# Fitting a nanobody to a RelE/ParE family toxin

The target is a type II toxin-antitoxin system RelE/ParE family toxin from Atopobiaceae.

Target sequence: MELVWSPVAVDELNAGADCIESELASPMAARRLVDSVVEKAQLFADALGAGMALRTLNGVDTGYRYMLSGNWMVFLKRYNGRALVVRVLCAKSDYMKTLFGEASG

Starting nanobody, numbered sequentially along the chain: QVQLQESGGGLVMTGGSLRLSCAVSGRTSDVYAVAWFRQAPGKEREFVSGMNLLINFPYSADSVKDRFTISRDKTKNTVYLQMNSLKPEDTAVYYCAALVRRHRLRSTSPSEYDYWGQGTQVTVSS

Predicted structure:
């Protein structure tokens, strides 16, 4: 199916790659992050079973799916025959708060 | 070795439309994004609209996002800028530029772009 990126997710991936390049002094590691995230997002679009269900602590399905690239989580969903990359967030961040806002999720 | 060729500029009345083309040739596999910039007399070059080619992602300056649409034709290695509802303030030389840095998905800074076309004049008369 068609893969679509939110502007926020694109900027988050840029920021993640910049962080890796700065912290590790490694342009190659930054390129690998971008390539890995893009590849996993494409796999999600190409294979209906791809991605893990994102659930609350109580087991409630949030409607998001996710994939991992190192310490980075790629949050995705499918709708209207399209795959959407919604966010790209560090796995150590409070990503539930970022995804669902100030209300505790 | 990436070459960019703009076309489609010209003179148009206020409220009119133009479609600019940027043909990309050479080592096109190295090109990550193509963007349009413009430069009016006495002003610095400013970002207009861009397209990341790896993820097919369009992005535009807030000032034009409601009037300008960027698109691509993969078979022709060409990026288009459809400019509608043109205003005299849009009068400028329009340049296309190519970004070859792999990890940067989009940028609005001219310094991030490695290859530039020669420019095409757009003149909007009142």
């Amino acid at each position: 199916m068609e893969l679509v990126w939110s502007p926020v997710a694109v900027d988050e991936l840029n920021a993640g790659a910049d962080c890796i390049e700065s912290e590790l002094a490694s342009p190659m590691a930054a390129r690998r992050l971008v390539d890995s995230v893009v590849e996993k997002a494409q796999l999600f679009a190409d294979a209906l079973g791809a991605g893990m269900a994102l659930r609350t602590l109580n087991g409630v399905d949030t409607g998001y799916r996710y994939m991992l690239s190192g310490n980075w989580m790629v949050f995705l969903k499918r709708y209207n025959g399209r795959a959407l990359v919604v966010r790209v967030l560090c796995a150590k961040s409070d990503y539930m708060k970022t995804l669902f806002g100030e209300a505790s999720g | 070795q990436v070459q960019l060729q703009e076309s489609g500029g010209g003179l148009v009345m206020t409220g009119g439309s133009l479609r600019l083309s940027c043909a990309v040739s050479g080592r096109t596999s190295d090109v990550y994004a193509v963007a349009w910039f413009r430069q009016a007399p006495g002003k610095e070059r400013e970002f207009v609209s861009g397209m990341n080619l790896l993820i097919n992602f369009p992005y535009s300056a807030d000032s034009v996002k409601d009037r300008f649409t960027i698109s691509r034709d993969k078979t022709k290695n060409t990026v288009y800028l459809q400019m509608n509802s043109l205003k005299p303030e849009d009068t400028a030389v329009y340049y296309c530029a190519a970004l070859v840095r792999r990890h940067r998905l989009r940028s609005t800074s001219p310094s991030e772009y490695d290859y530039w076309g020669q420019g095409t004049q757009v003149t909007v008369s009142s």

Every structure and outcome here is a computed prediction, not a measurement.

## Side chains of CDR3 and CDR2

Problem: Does L105E/R106L, in the binder's CDR3, damage binding to the target?

Solution: It does; predicted binding suffers badly. Originally, L105 rests against the target's V10, L13 and V34, while R106 forms a salt bridge with target D11. The variant cannot be placed reliably, plausibly because it brings a charge to a greasy patch and removes a charge pair. The starting design remains the baseline.

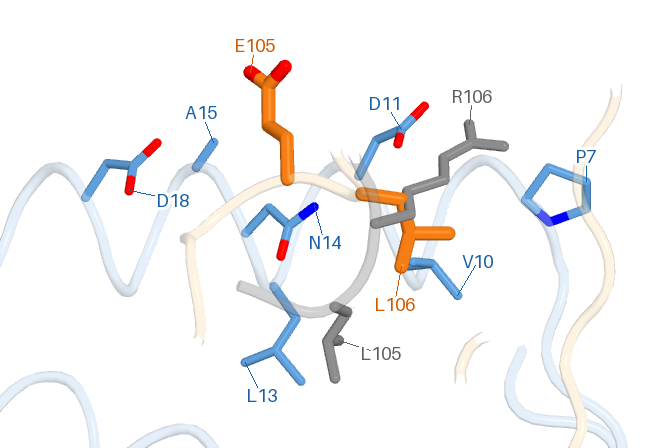
L105E/R106L laid onto the earlier pose, with old side chains gray, new ones orange, and target residues, including V10, D11, L13 and N14, blue. Throughout, dashed lines are the polar contacts of just the one model drawn; the description keeps to bonds found in a majority of the models.

Problem: What is the predicted binding consequence of P58T in CDR2?

Solution: Improvement. Neither proline nor threonine keeps a steady hold on the target here, so contacts do not explain the gain. P58T joins the baseline.

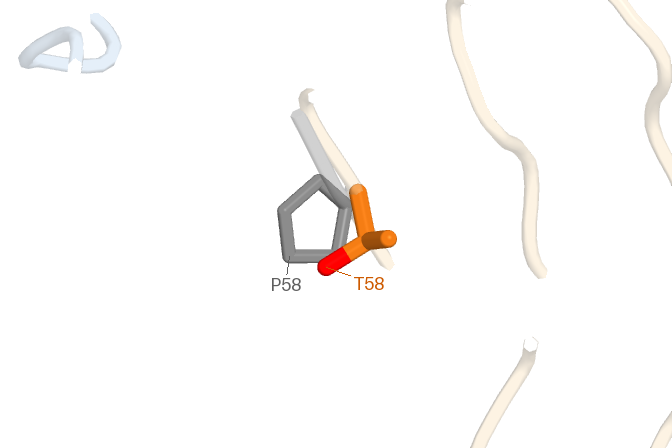
P58T, with no target residue near enough to draw.

Problem: Will the target be bound less tightly after F57I in CDR2?

Solution: Yes, less tightly, according to the prediction. The phenylalanine ring lies across target W5, P7 and V10, whereas isoleucine reaches only V10. Being hydrophobic seems insufficient without the ring's breadth, and F57 stays.

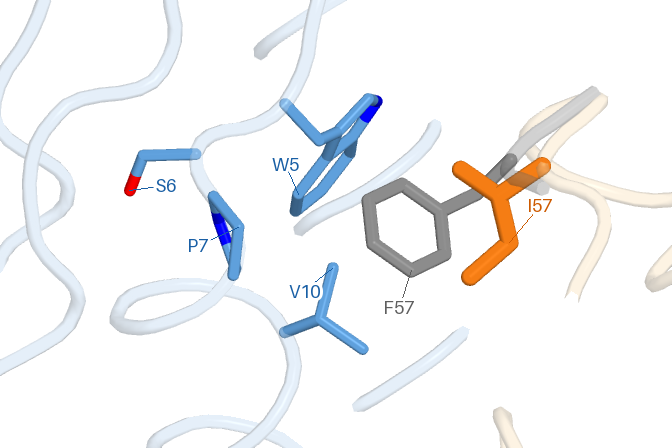
F57I beside target W5, S6, P7 and V10.

## CDR1 and the charged stretch of CDR3

Problem: Does A33I/H103E, in CDR1 and CDR3, make this a better or a worse binder?

Solution: A better binder, as modelled. H103 hydrogen-bonds to target D18 and E21; glutamate instead leans on target P27 and R31, forming a salt bridge with the latter. It sits near the like-charged target E21, but the binder's R104 gains a salt bridge there, which may compensate. Target W5 loses contact with the binder's F57 and gains it with L105. Position 33 makes no lasting contact, though its contribution cannot be separated out. Both changes carry forward.

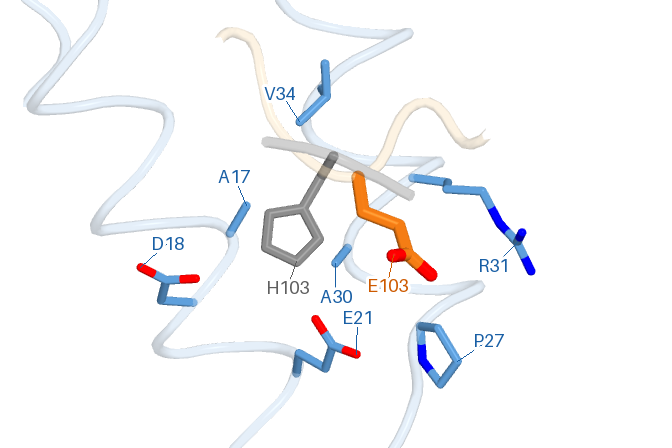
H103E among target D18, E21, P27 and R31.

Problem: Does E103S/R104G in CDR3 enhance binding?

Solution: No, it sharply reduces predicted binding. In the baseline, E103 pairs with target R31, and R104 with target D18 and E21. Serine and glycine can form none of those salt bridges, which may be why no dependable pose emerges. The baseline stands.

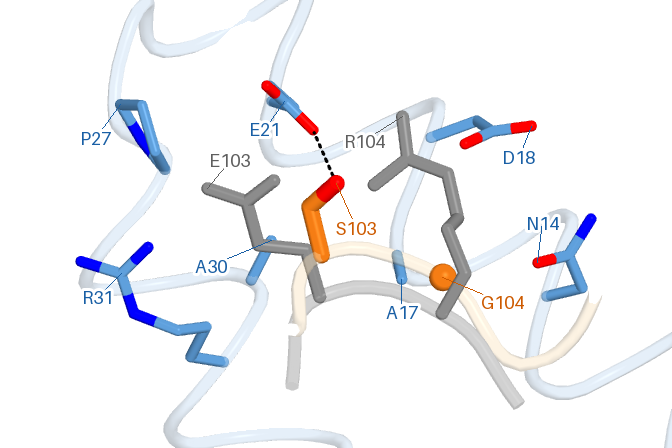
E103S/R104G with target N14, D18, E21 and R31.

Problem: Does V31D/L99D, in the binder's CDR1 and CDR3, harm binding?

Solution: It doesn't; predicted binding improves greatly. Neither position touches the target steadily, before or after. The binder's R102 now lies against target R31 despite their like charges, which hardly explains so large a gain. The aspartates might influence the shape or charge balance of the arginine-rich CDR3, but neither can be credited alone. Both enter the baseline.

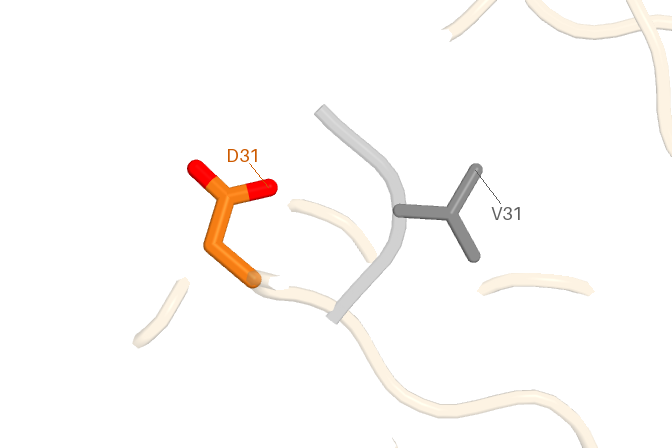
V31D, with the old binder laid onto the new pose and no target residue close enough to draw.

Problem: What verdict describes the predicted effect on binding of R102K/R106K in CDR3?

Solution: None. K106 reproduces arginine's contacts with target V10, D11 and N14, suggesting that either positive side chain serves. K102 still touches target R31 but lacks arginine's salt bridge to target D35, and the binder's L54 and I55 let go of target V38. The result is about level despite these losses, so the baseline keeps its arginines.

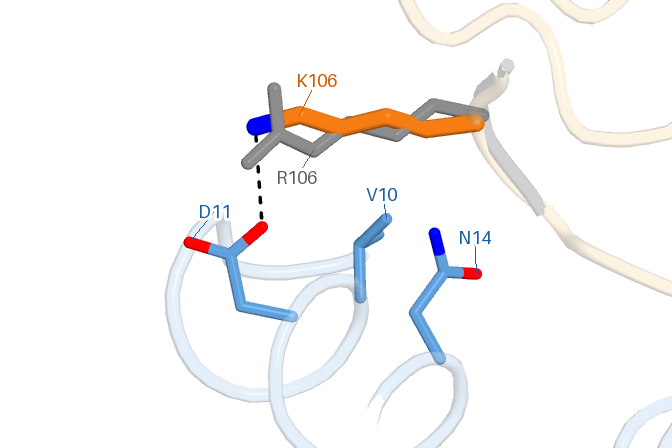
R106K beside target V10, D11 and N14.

Problem: Will R101E in CDR3 loosen the hold on the target?

Solution: Yes, the predicted hold is looser. R101 only grazes target R31, while glutamate gives it a salt bridge and a backbone hydrogen bond, and the binder's E103 bridges to it as well. These attractive contacts do not account for the decline. The change is dropped.

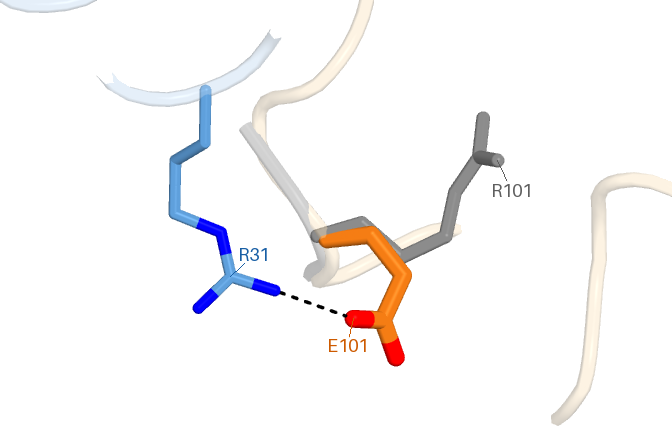
R101E next to target R31.

## The CDR2 ring and the middle of CDR3

Problem: Would you expect a better or a worse binder from F57T/E103A, in CDR2 and CDR3?

Solution: A far worse one, by prediction. Threonine gives up the ring's packing against target P7 and V10. Alanine merely skims the surface around target P27, where glutamate rested. Both shorter side chains lose contact, so either could be responsible, and neither is kept.

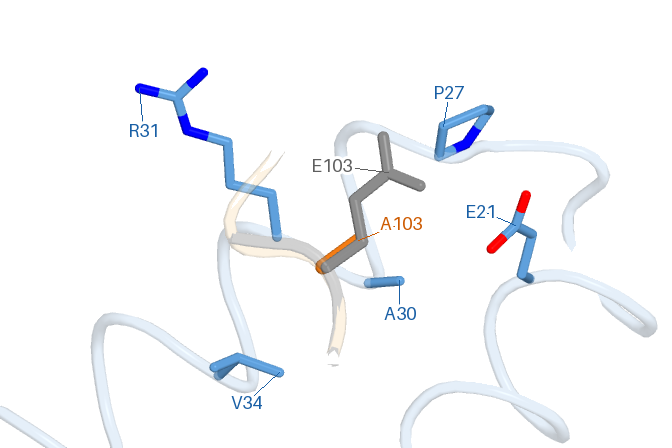
E103A facing target E21, P27, A30, R31 and V34.

Problem: Does E103W/L105M in CDR3 strengthen binding?

Solution: No, computed binding is much weaker. Tryptophan spreads over target A17, E21, P27, A30 and R31, and methionine keeps most of leucine's partners but loses target W5. Between them, R104 stops packing against target N14, A17 and D18. The new side chains may be displacing a useful neighbour, and the baseline is retained.

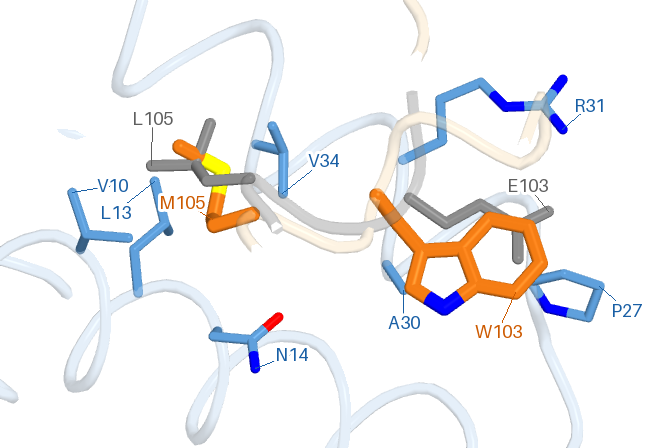
E103W/L105M with target V10, L13, P27, R31 and V34.

Problem: Is R104F/R106K in CDR3 damaging to binding?

Solution: It is; predicted binding suffers heavily, and the variant has no trustworthy placement. Phenylalanine cannot replace R104's salt bridges to target D18 and E21. Since lysine at 106 was tolerated in an earlier step, R104F is the likelier cause. Both changes are set aside.

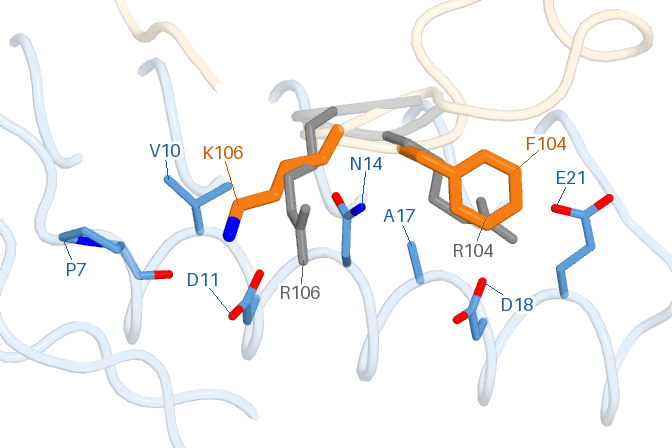
R104F/R106K laid onto the earlier pose, near target D11, N14, D18 and E21.

Problem: What is predicted for binding after F57W/R102Y, in CDR2 and CDR3?

Solution: Decline, and a steep one. Tryptophan adds target W5 and S6 to the ring's contacts, and the binder's D31 gains a salt bridge with target R31. Tyrosine lies against target R31 and V34 but cannot keep the salt bridge to target D35. That bridge also vanished with lysine at little apparent cost, so the contacts leave this result unexplained. The baseline is unchanged.

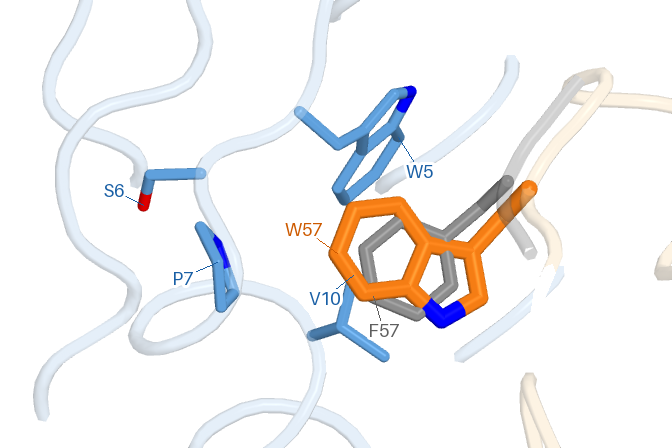
F57W against target W5, S6, P7 and V10.

Problem: Will the target be held less tightly after R101A/R104I in CDR3?

Solution: Yes, far less tightly in the model. Position 101 has little contact to lose. Isoleucine at 104, however, only brushes target N14 and forfeits the salt bridges to target D18 and E21, while L105 slips off target W5. The missing bridges are a likely cause, though R101A may contribute. Neither change is adopted.

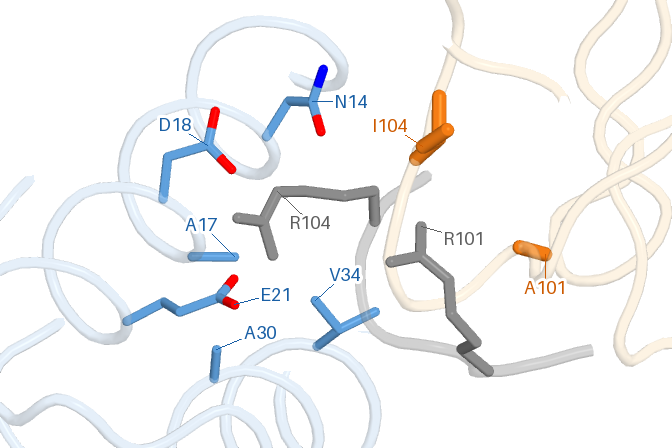
R101A/R104I with target N14, A17, D18 and E21.

Problem: Does F57E in CDR2 turn this into a better or a worse binder?

Solution: A much worse binder, as computed. Glutamate touches target V10 but not P7, and the binder's I55 loses target V38. A carboxylate is probably a poor match for this largely nonpolar patch, so phenylalanine remains.

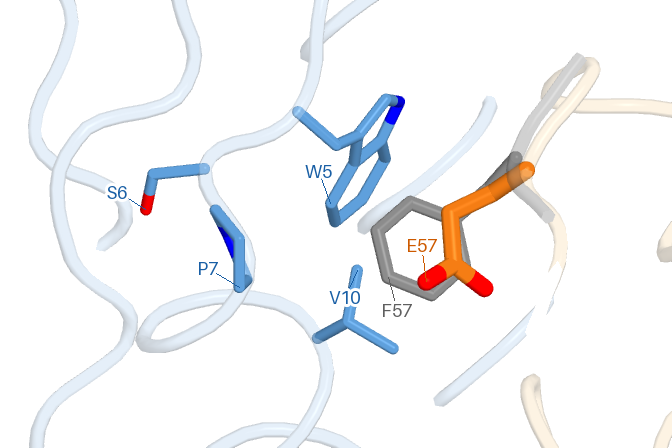
F57E near target W5, S6, P7 and V10.

## The hydrophobic contacts and their neighbours

Problem: Does E103Q/L105Y in CDR3 improve binding?

Solution: No, predicted binding falls a long way, and no convincing pose is found. The baseline's leucine nestles among target W5, V10, L13 and V34, where tyrosine may be too bulky. Glutamine also removes a charge, so the cause is uncertain. The pair is discarded.

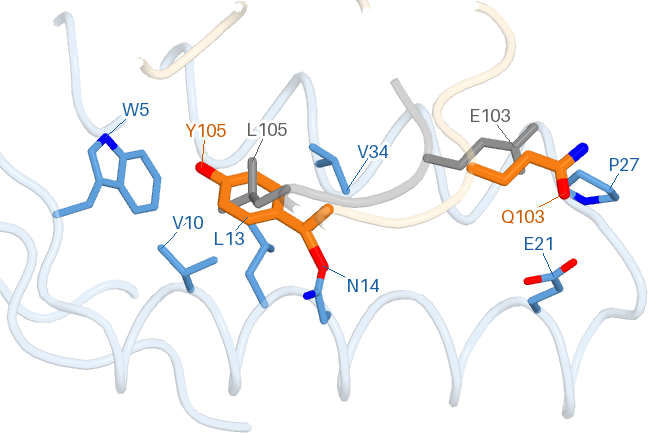
E103Q/L105Y with target W5, V10, L13, E21, P27 and V34.

Problem: Does L54F/L105S, in CDR2 and CDR3, hurt binding?

Solution: It does; modelled binding suffers greatly. F54 keeps target V38 and adds V34. Serine hydrogen-bonds to the target backbone at V10 and N14, but of leucine's four packing partners it retains only target L13. Polar bonds seem a poor trade for that nonpolar coverage, and both leucines stay.

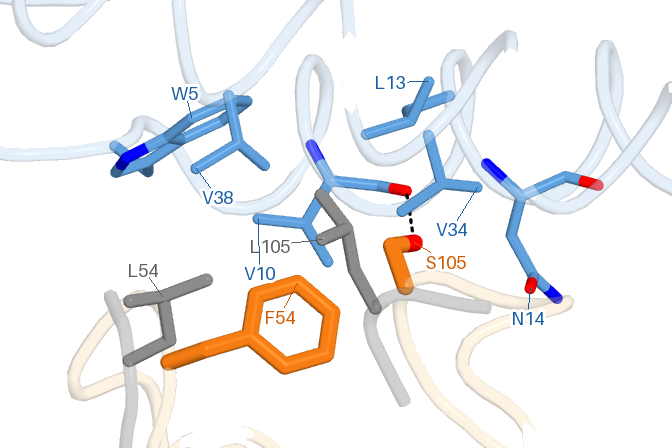
L54F/L105S among target W5, V10, L13, N14, V34 and V38.

Problem: Which word sums up the predicted binding consequence of R104S/L105P in CDR3?

Solution: Decline, by a wide margin. The binder takes a different pose, with proline against the target's Y64, V86, L99 and F100 and serine scarcely reaching target Y64. Removing arginine's salt bridges and leucine's packing together probably leaves too little to hold the original site. The baseline is kept.

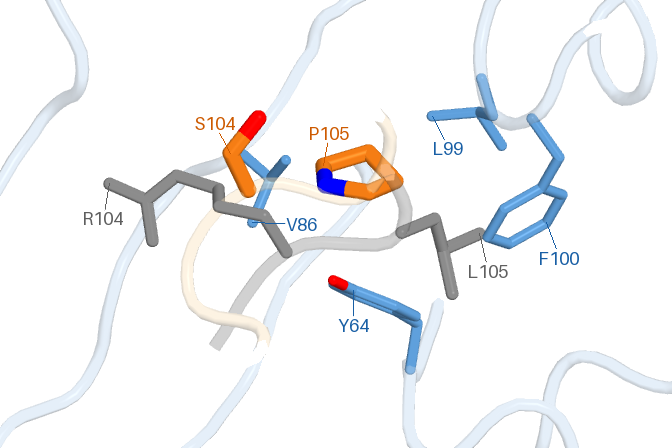
R104S/L105P, with the old binder laid onto the new pose, beside target Y64, V86, L99 and F100.

Problem: Will binding be less tight after R102K/R106N in CDR3?

Solution: Yes, it is predicted to be far less tight. Asparagine still meets target V10 and N14 but loses the salt bridge to target D11. K102 makes only glancing contact, and E103 leaves target P27. Because R102K/R106K was roughly neutral, the comparison points to the positive charge at 106. Neither change carries forward.

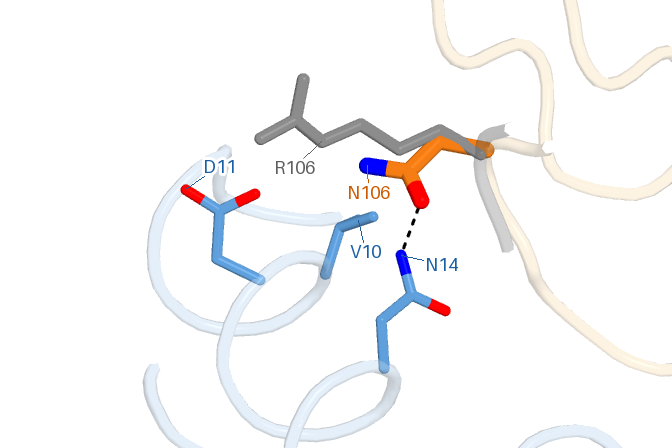
R106N beside target V10, D11 and N14.

Problem: Is the binder better or worse with F57H in CDR2?

Solution: Worse, in the prediction. Histidine keeps target V10 but misses P7, and the binder's L54 and I55 both lose target V38. A smaller, more polar ring appears to cover this patch less well, so F57 is retained.

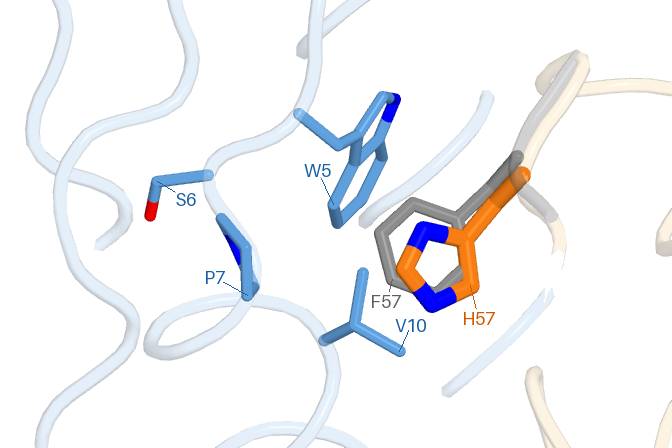
F57H alongside target W5, S6, P7 and V10.

## The whole interface

The best design carries V31D/A33I/P58T/L99D/H103E. It is predicted to bind far better than the starting nanobody, with a confidently modelled interface.

Final sequence: QVQLQESGGGLVMTGGSLRLSCAVSGRTSDDYIVAWFRQAPGKEREFVSGMNLLINFTYSADSVKDRFTISRDKTKNTVYLQMNSLKPEDTAVYYCAADVRRERLRSTSPSEYDYWGQGTQVTVSS

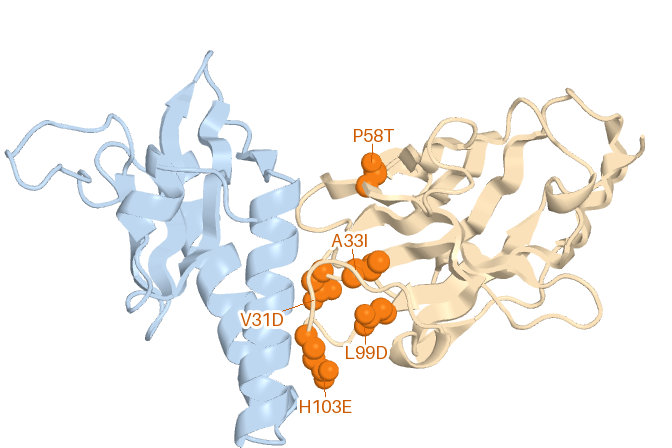
The final complex, with the target pale blue, the binder pale orange, and side chains that differ from the start as orange spheres.

The predictions favor a leucine flanked by two positive side chains in CDR3. L105 covers target W5, V10, L13 and V34. On one side, R104 pairs with target D18 and E21; on the other, arginine or lysine at 106 pairs with target D11. Backbone hydrogen bonds tie positions 105 and 106 to target N14.

In CDR2, they favor phenylalanine at 57 against target P7 and V10, ahead of isoleucine, histidine and especially glutamate, with the nonpolar L54 and I55 resting on target V38. They also favor T58 and the pairs I33/E103 and D31/D99, although of these binder residues only E103 steadily touches the target. Arginine is preferred to glutamate at 101, while 102 appears to accept lysine in place of arginine.

The changes to avoid, on these predictions, are removing the positive charge at 104 or 106, replacing L105, and putting a smaller or charged side chain at 57. The evidence for those three CDR3 positions comes from paired changes, so their individual weights are less certain. Extra contacts alone are a poor guide, since several variants gain packing or salt bridges and are still predicted to bind less well.